Seventeen is not used here.

Shaping an antibody Fv against a STAS/SEC14 domain protein

Target, a STAS/SEC14 domain-containing protein from Pseudodesulfovibrio (possibly one domain of it): MPIRYHSEVEGDHLHVVIAGSLCSVEEMICYIDRIHDDLVLAGLCRVLADETNCHVHMNFDALKHALDQIHEPEELLVAGRKSAVVSSGINHVLSRHMLDPIGPIKVFTDEEAARRWLAEV

Starting antibody Fv: VH: EVQLQQSGPELVKPGASVKVSCKASGYTFTDYYMYWVKQNHGESLEWIAYIFPGDENAFYNQKFQGKATVTLDKSSSTAFMHLNSLTSEDSAVYYCARVKRGEYFWGQGTLVTVSA VL: QAVVTQESALTTSPGETVTLTCRSSTGAVKEGHGPNWVQEKPDHLFSGLIGVTSKRFPGVPARFSGSLTGDKAVLTITGAQTEDEAIYFCALPYGGNTVFGGGTKLTVL

Modelled complex:
Amino acid sequence: MPIRYHSEVEGDHLHVVIAGSLCSVEEMICYIDRIHDDLVLAGLCRVLADETNCHVHMNFDALKHALDQIHEPEELLVAGRKSAVVSSGINHVLSRHMLDPIGPIKVFTDEEAARRWLAEV
Amino acid sequence: EVQLQQSGPELVKPGASVKVSCKASGYTFTDYYMYWVKQNHGESLEWIAYIFPGDENAFYNQKFQGKATVTLDKSSSTAFMHLNSLTSEDSAVYYCARVKRGEYFWGQGTLVTVSA
Amino acid sequence: QAVVTQESALTTSPGETVTLTCRSSTGAVKEGHGPNWVQEKPDHLFSGLIGVTSKRFPGVPARFSGSLTGDKAVLTITGAQTEDEAIYFCALPYGGNTVFGGGTKLTVL
Repeated sequence: MPIRYHSEVEGDHLHVVIAGSLCSVEEMICYIDRIHDDLVLAGLCRVLADETNCHVHMNFDALKHALDQIHEPEELLVAGRKSAVVSSGINHVLSRHMLDPIGPIKVFTDEEAARRWLAEV
Repeated sequence: EVQLQQSGPELVKPGASVKVSCKASGYTFTDYYMYWVKQNHGESLEWIAYIFPGDENAFYNQKFQGKATVTLDKSSSTAFMHLNSLTSEDSAVYYCARVKRGEYFWGQGTLVTVSA
Repeated sequence: QAVVTQESALTTSPGETVTLTCRSSTGAVKEGHGPNWVQEKPDHLFSGLIGVTSKRFPGVPARFSGSLTGDKAVLTITGAQTEDEAIYFCALPYGGNTVFGGGTKLTVL
């Protein structure tokens, strides 16, 4: 995978940074799956995913197809589950359109707004 | 069929080192965390370390830092655990386990016996 | 440092319901903290049973169920069978670390 993935626990949430060029459906499924694994491993249900340096090289139909294959795992269907995604530019528009229907996900352009929402009970 | 095949038993002297291998097959090696677990004489389990083969980042139980080192060979889908400066307290059965969403798939175990 | 506590041994009979408990020294076991249950049969034969409190893994019989009760995680075997005689470990995550309980030896007579 040409994208770079980094995660760490920050108090009561997982902090994930995604960087590089996202060129395939398979890459997208893989890194989202890893976010899910890292949440389960950490015993956490909240993530701040910083995708501001992730450049999407996939058209709209490919993105929609990828997201249709991604489901919230049963292990994370718990009270308080939240995913805050921080994105920019065209990535933000596509991410908000595609991600908002998937579950407790919200897309932001401002990290501080994302952190405030993630902290709400 | 998912399989984790561990190397055979080791009988070693105090102060020596040992390398335990865990060869994975039947799944995509780089998509799953690999755990290493120690089963002590009294049947208790302690996690030692885990590693993500995709980026080779390893995480260690503080108790085993300096004792254990985990590594990988992606081309052969094999995980390794190195134990150094062995003492009788290191005598145990050591397991590799593939972990996904809290589901553990276990290797058959490797007996390490440290005896003078 | 977290300590995970389980009963050391329990005895039951075929057809009876038995519950195994798992407690954390750091406080109540909460939903989303993912207690996992692992079965060890003779000759060090380990298999996963339950993940993230209540998720039964593929192939695990329906008589096994996981839940949270009060301040602890619980594994329930409804209608125990003789092949359920094993050691059962609870595992809890603590920020990327896993802590195993001491294991409960279940005897089915």

The site centers on a target helix carrying charged Asp33, Arg34, Asp37 and Asp38 and hydrophobic Leu41, with loops around Gly43 and Glu75 nearby. Heavy-chain residues are marked H:, light-chain residues L:, and unprefixed residues are the target's. Numbering runs sequentially along each chain and follows no antibody scheme. All structures and binding effects here are computed, and none has been tested by experiment.

Round 1. Q: What does glutamate in place of L:Gly32 do? A: It gives a better predicted binder. The glycine, in CDR-L1, only grazes Gly43, Leu44 and Val78, whereas glutamate packs against Cys45. No salt bridge appears, so reach may matter more than charge. This becomes the running best.

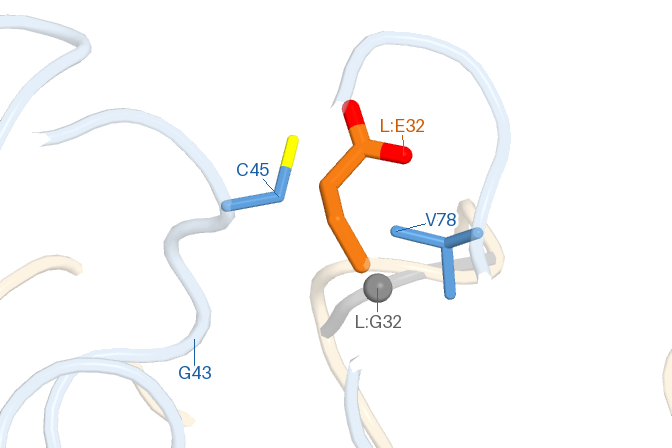
Glutamate in place of L:Gly32 near Gly43, Cys45 and Val78, with the old side chain gray, the new one orange and target residues blue. These views use one predicted model apiece and draw its polar contacts as dashes; the discussion ignores those that don't recur across predictions.

Round 2. Q: How does asparagine in place of L:Phe57 fare? A: The calculation favors it, and it is kept. Neither residue at this CDR-L2 position has a lasting target contact. Elsewhere, H:Phe59 meets Ser7, H:Arg101 meets His36 and L:Gly96 gains a backbone hydrogen bond to Ala42, while L:Pro93 loses its packing on Ala42 and Gly43. Any benefit seems indirect.

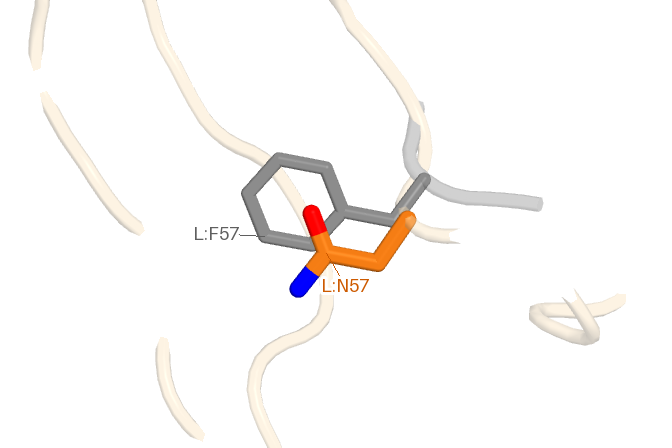
Asparagine in place of L:Phe57, with no target residue close enough to draw.

Round 3. Q: What about tryptophan in place of H:Tyr104? A: The change is predicted to be neutral. The CDR-H3 tyrosine just brushes Leu41, and the larger ring finds no steady contact, though L:Pro93 regains Gly43. The running best stands.

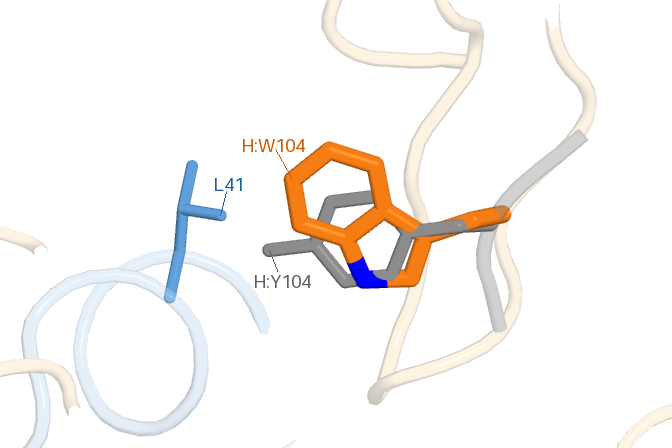
Tryptophan in place of H:Tyr104, shown with Leu41.

Round 4. Q: Does asparagine in place of L:His33 matter? A: Predicted binding is about the same. Both residues sit at the fringe of the site, hardly reaching Gly43, so there is little to gain or lose. The histidine stays.

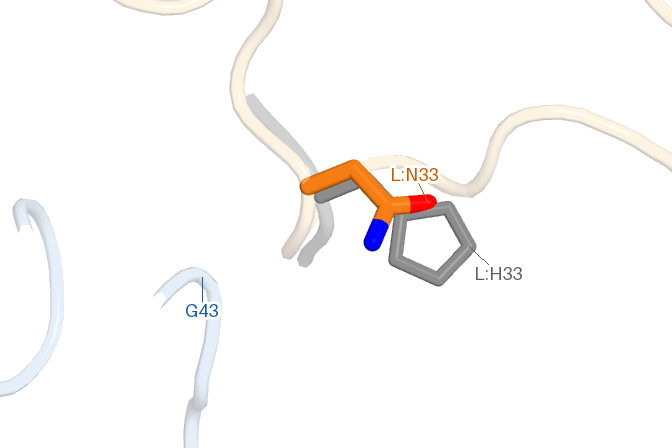
Asparagine in place of L:His33, shown with Gly43.

Round 5. Q: What comes of phenylalanine in place of H:Tyr35, proline in place of L:Glu32 and alanine in place of L:Gly95? A: The set is neutral in the calculation and is not adopted. Proline adds Gly43 and Leu44 to the Cys45 contact, but phenylalanine loses the tyrosine's packing on Leu41. Alanine preserves the backbone hydrogen bond to Ala42. Gains and losses may cancel.

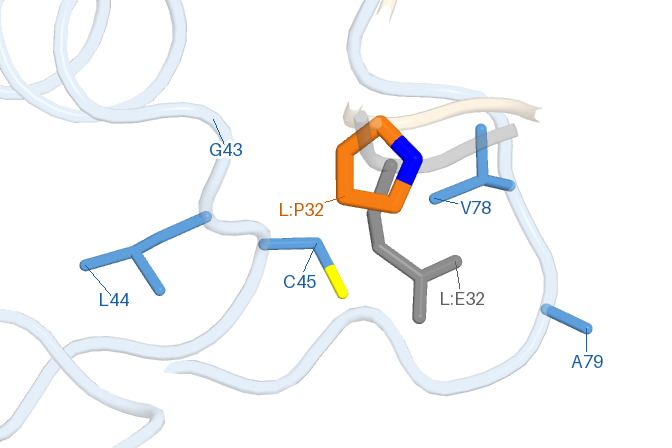
Proline in place of L:Glu32, shown with Gly43, Leu44, Cys45, Val78 and Ala79.

Round 6. Q: And asparagine in place of L:Gly95? A: This is predicted to be beneficial. The CDR-L3 backbone still bonds to Ala42, and the new side chain packs against Gly11, Asp12 and Leu44. A small polar group plausibly suits this partly polar patch, bridging two target loops. The change joins the running best.

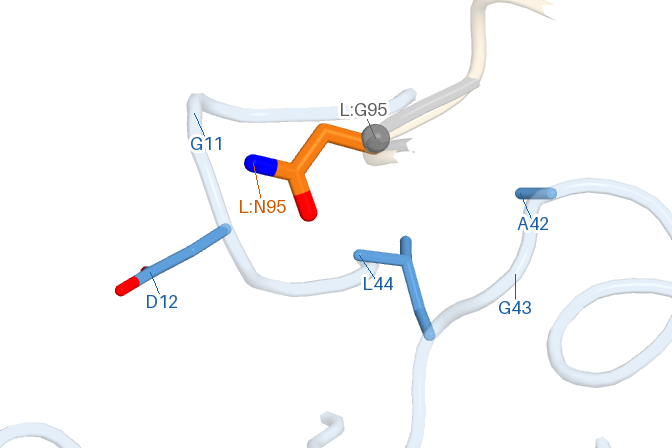
Asparagine in place of L:Gly95, shown with Gly11, Asp12, Ala42, Gly43 and Leu44.

Round 7. Q: What follows from tyrosine in place of H:Arg101, phenylalanine in place of H:Tyr104 and glycine in place of L:Tyr94? A: The result is a better predicted binder, and all three are carried forward. Arginine formed salt bridges with Asp33 and Asp37 and packed on His36 and Glu75. Tyrosine instead hydrogen-bonds to both aspartates and lies against them, His36, Val40 and Pro73. L:Gly94 makes a backbone hydrogen bond to Ala42, which the old tyrosine only skimmed, and H:Phe104 remains marginal. H:Lys100 lets go of Asp37, and H:Asn57 of His6. Broader packing and the new backbone bond may outweigh the lost charge pairs, but this round cannot divide the credit.

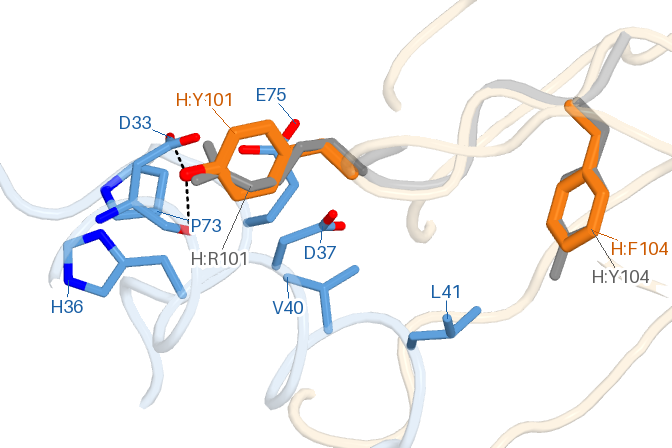
Tyrosine in place of H:Arg101 and phenylalanine in place of H:Tyr104, shown with Asp33, His36, Asp37, Val40, Leu41, Pro73 and Glu75.

Round 8. Q: What happens with histidine in place of H:Tyr101? A: The calculation sees little difference. Histidine hydrogen-bonds to Asp33 and His36 and packs on His36 and Asp37, but gives up Val40 and Pro73. Meanwhile L:Val52 picks up Val40 and H:Lys100 pairs with Asp37 again. A smaller polar ring seems adequate with that help. Tyrosine is retained.

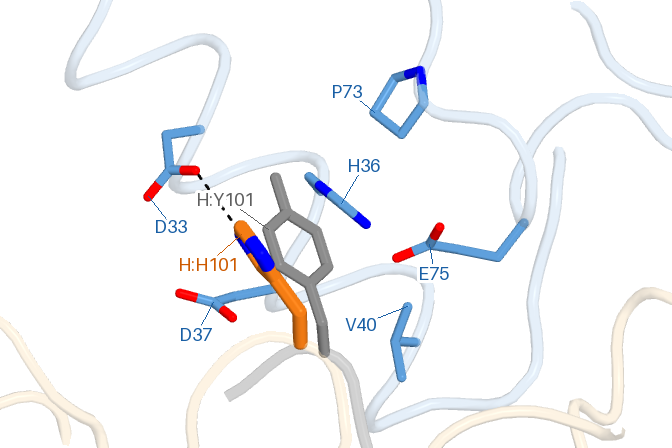
Histidine in place of H:Tyr101, shown with Asp33, His36, Asp37, Val40, Pro73 and Glu75.

Round 9. Q: How do arginine in place of H:Tyr101, lysine in place of L:Pro93 and leucine in place of L:Gly94 combine? A: They make a far poorer predicted binder and are dropped. Arginine restores its salt bridges but lacks the packing on His36 and Val40. Lysine reaches Gly43, yet positions L:94 and L:95 both lose their backbone bonds to Ala42, and L:Asn95 leaves Gly11 and Asp12. A displaced CDR-L3 may be part of the cost.

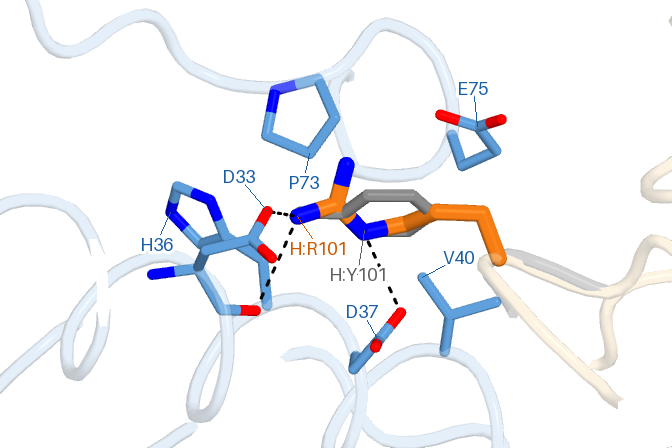
Arginine in place of H:Tyr101, shown with Asp33, His36, Asp37, Val40, Pro73 and Glu75.

Round 10. Q: What is the effect of tryptophan in place of L:Pro93? A: It is predicted to be deleterious, so proline stays. Tryptophan packs on Val40 and Leu41, which proline scarcely reaches. However, L:Gly94 loses its bond to Ala42, L:Asn95 loses Gly11 and L:Glu32 loses Cys45. The bulky ring probably wins its contacts by pushing its neighbors out of position.

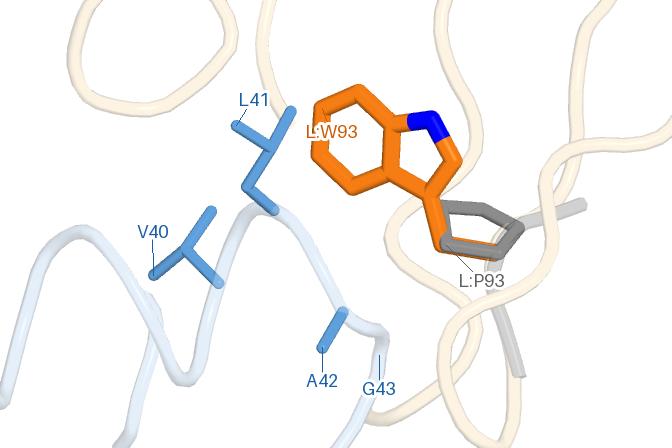
Tryptophan in place of L:Pro93, shown with Val40, Leu41, Ala42 and Gly43.

Round 11. Q: What about phenylalanine in place of H:Tyr35, isoleucine in place of H:Phe52 and threonine in place of L:Glu32? A: The calculation strongly disfavors the trio, which is set aside. The positions keep their respective partners, Leu41, Arg34 and Cys45, and threonine adds Val78. H:Tyr33 loses its hydrogen bond to Arg34 and L:Asn95 slips off Gly11 and Asp12, although Asp37 gains contacts. These shifts do not clearly explain so large a drop.

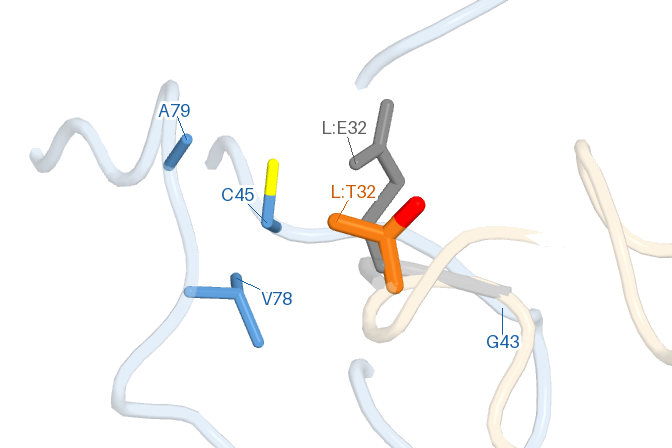
Threonine in place of L:Glu32, shown with Gly43, Cys45, Val78 and Ala79.

Round 12. Q: What results from serine in place of H:Asp55, arginine in place of H:Tyr101 and histidine in place of L:Gly94? A: Predicted binding is much poorer, and the running best holds. Serine reduces the salt bridge with Arg34 to a hydrogen bond, and H:Tyr33 stops packing there. Arginine again trades broad packing for charge pairs, while histidine loses the backbone bond to Ala42. Any of the three could contribute.

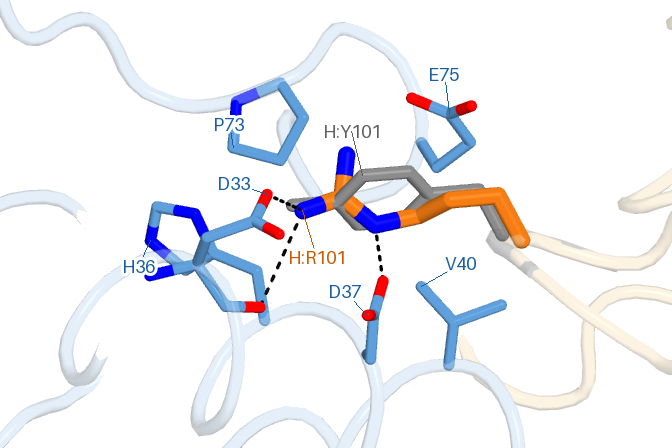
Arginine in place of H:Tyr101, shown with Asp33, His36, Asp37, Val40, Pro73 and Glu75.

Round 13. Q: How does asparagine in place of H:Lys100 fare? A: This change is predicted to be highly deleterious and is discarded. Lysine forms a salt bridge with Asp33, which short, uncharged asparagine cannot reproduce. The variant has no reliable modeled pose, so its contacts are unknown, but a positive charge beside this acidic stretch looks important.

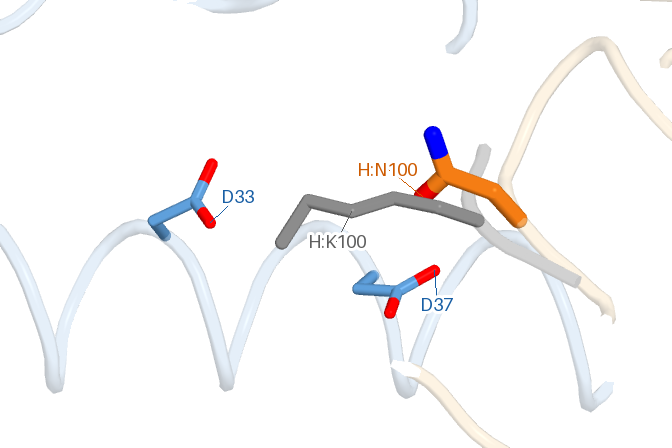
Asparagine in place of H:Lys100, laid onto the earlier design's pose with Asp33 and Asp37.

Round 14. Q: And valine in place of H:Tyr101? A: The variant is a poorer predicted binder, so tyrosine remains. Of the position's contacts, only the backbone hydrogen bond to Asp37 survives, and H:Lys100 also loses Asp33. Unlike tyrosine and histidine, valine offers neither a flat ring nor a polar side chain, which probably explains the difference.

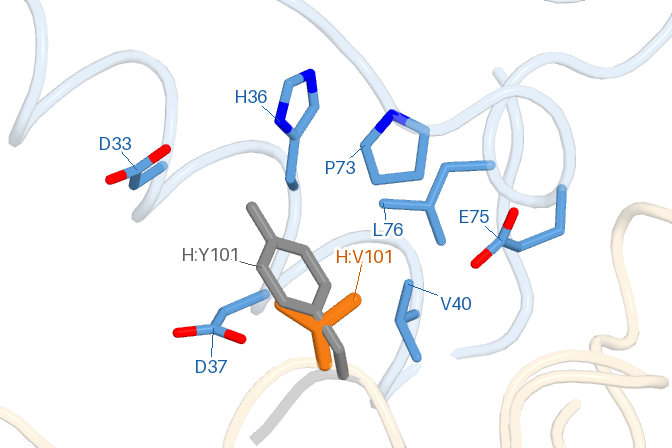
Valine in place of H:Tyr101, shown with Asp33, His36, Asp37, Val40, Pro73, Glu75 and Leu76.

Round 15. Q: What do serine in place of H:Asp55, leucine in place of H:Phe59 and glutamine in place of L:Lys55 do? A: Together they are heavily disfavored by the calculation and are not kept. The original residues pair with Arg34, pack on Ser7 and Glu8, and pair with Glu74 and Glu75, respectively. The variant cannot be placed with confidence. Removing charge pairs on both chains is a plausible cause.

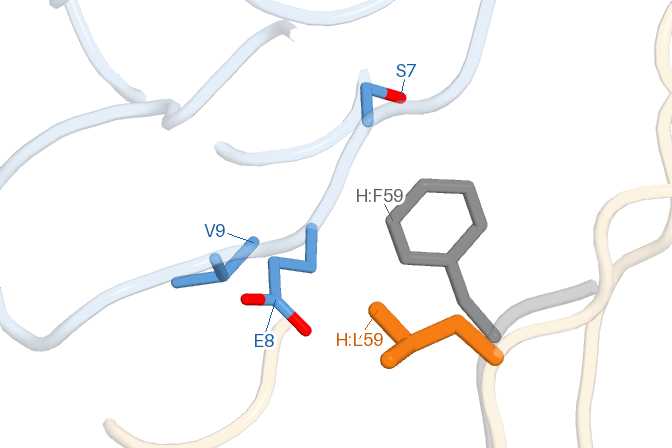
Leucine in place of H:Phe59, laid onto the earlier design's pose with Ser7, Glu8 and Val9.

Round 16. Q: What comes of serine in place of H:Asp55, glycine in place of L:Glu32 and lysine in place of L:Asn95? A: This is a much poorer predicted binder, again with an uncertain pose, and it is dropped. The changes remove the charge facing Arg34, the side chain on Cys45 and the asparagine against Gly11 and Asp12. Serine at H:55 recurs in these large losses, but never alone, so its share is unknown.

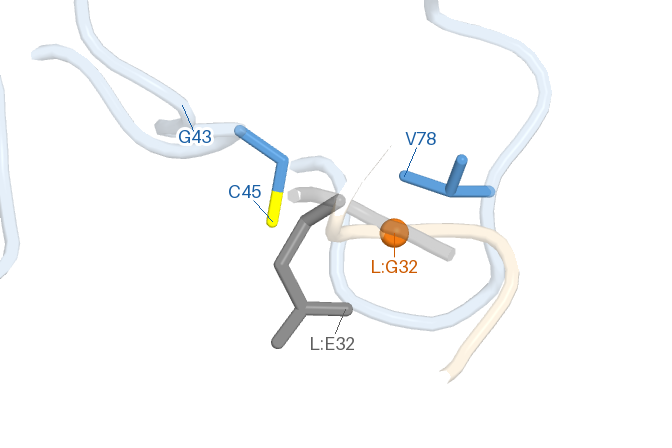
Glycine in place of L:Glu32, laid onto the earlier design's pose with Gly43, Cys45 and Val78.

Round 17. Q: Does methionine in place of H:Phe52 make a difference? A: It is predicted to be neutral. Methionine packs against Arg34 as phenylalanine does, suggesting that this CDR-H2 contact does not require a ring. The running best is unchanged.

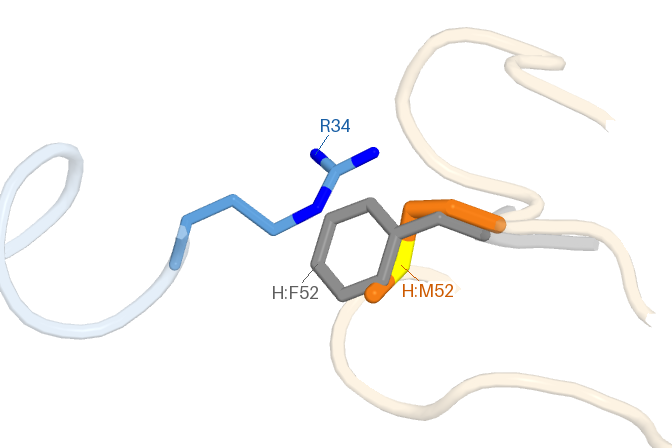
Methionine in place of H:Phe52, shown with Arg34.

The overall best is the round 7 design, a far better predicted binder than the start, with a confidently modeled interface. It carries L:Glu32, L:Asn57, L:Gly94, L:Asn95, H:Tyr101 and H:Phe104.

Final Fv: VH: EVQLQQSGPELVKPGASVKVSCKASGYTFTDYYMYWVKQNHGESLEWIAYIFPGDENAFYNQKFQGKATVTLDKSSSTAFMHLNSLTSEDSAVYYCARVKYGEFFWGQGTLVTVSA VL: QAVVTQESALTTSPGETVTLTCRSSTGAVKEEHGPNWVQEKPDHLFSGLIGVTSKRNPGVPARFSGSLTGDKAVLTITGAQTEDEAIYFCALPGNGNTVFGGGTKLTVL

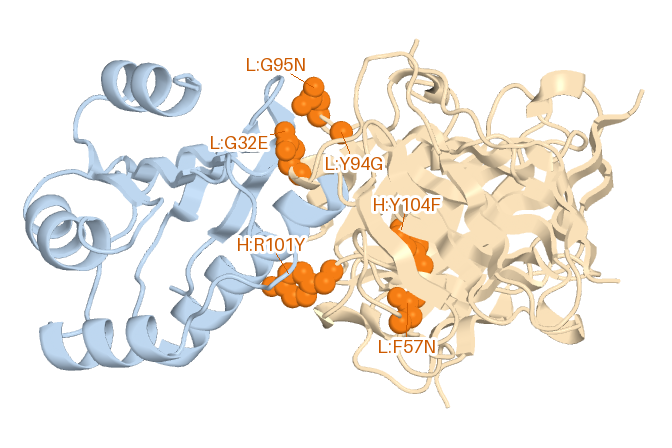
The final complex, with the target pale blue, the binder pale orange and side chains that differ from the start as orange spheres.

So what does this target want? Along its helix, the predictions favor lysine at H:100 facing Asp33 and a hydrogen-bonding ring, tyrosine or histidine, at H:101. Phenylalanine or methionine at H:52 covers Arg34. The best model also holds that arginine with H:Tyr33 and H:Asp55, surrounds Leu41 with H:Tyr33, H:Tyr35, H:Tyr50 and H:Val99, and pairs L:Lys55 with Glu74 and Glu75, though these roles are not tested singly.

On the light chain, the predictions favor a side chain at L:32 that reaches Cys45 and a compact CDR-L3, with proline at L:93, glycine at L:94 and asparagine at L:95, so that the backbone of L:94 to L:96 can bond to Ala42. They argue against bulk at L:93, a small hydrophobic residue at H:101 and loss of the charge at H:100. Less certainly, since the evidence comes from combined changes, they also discourage large side chains at L:94 and neutralizing H:Asp55.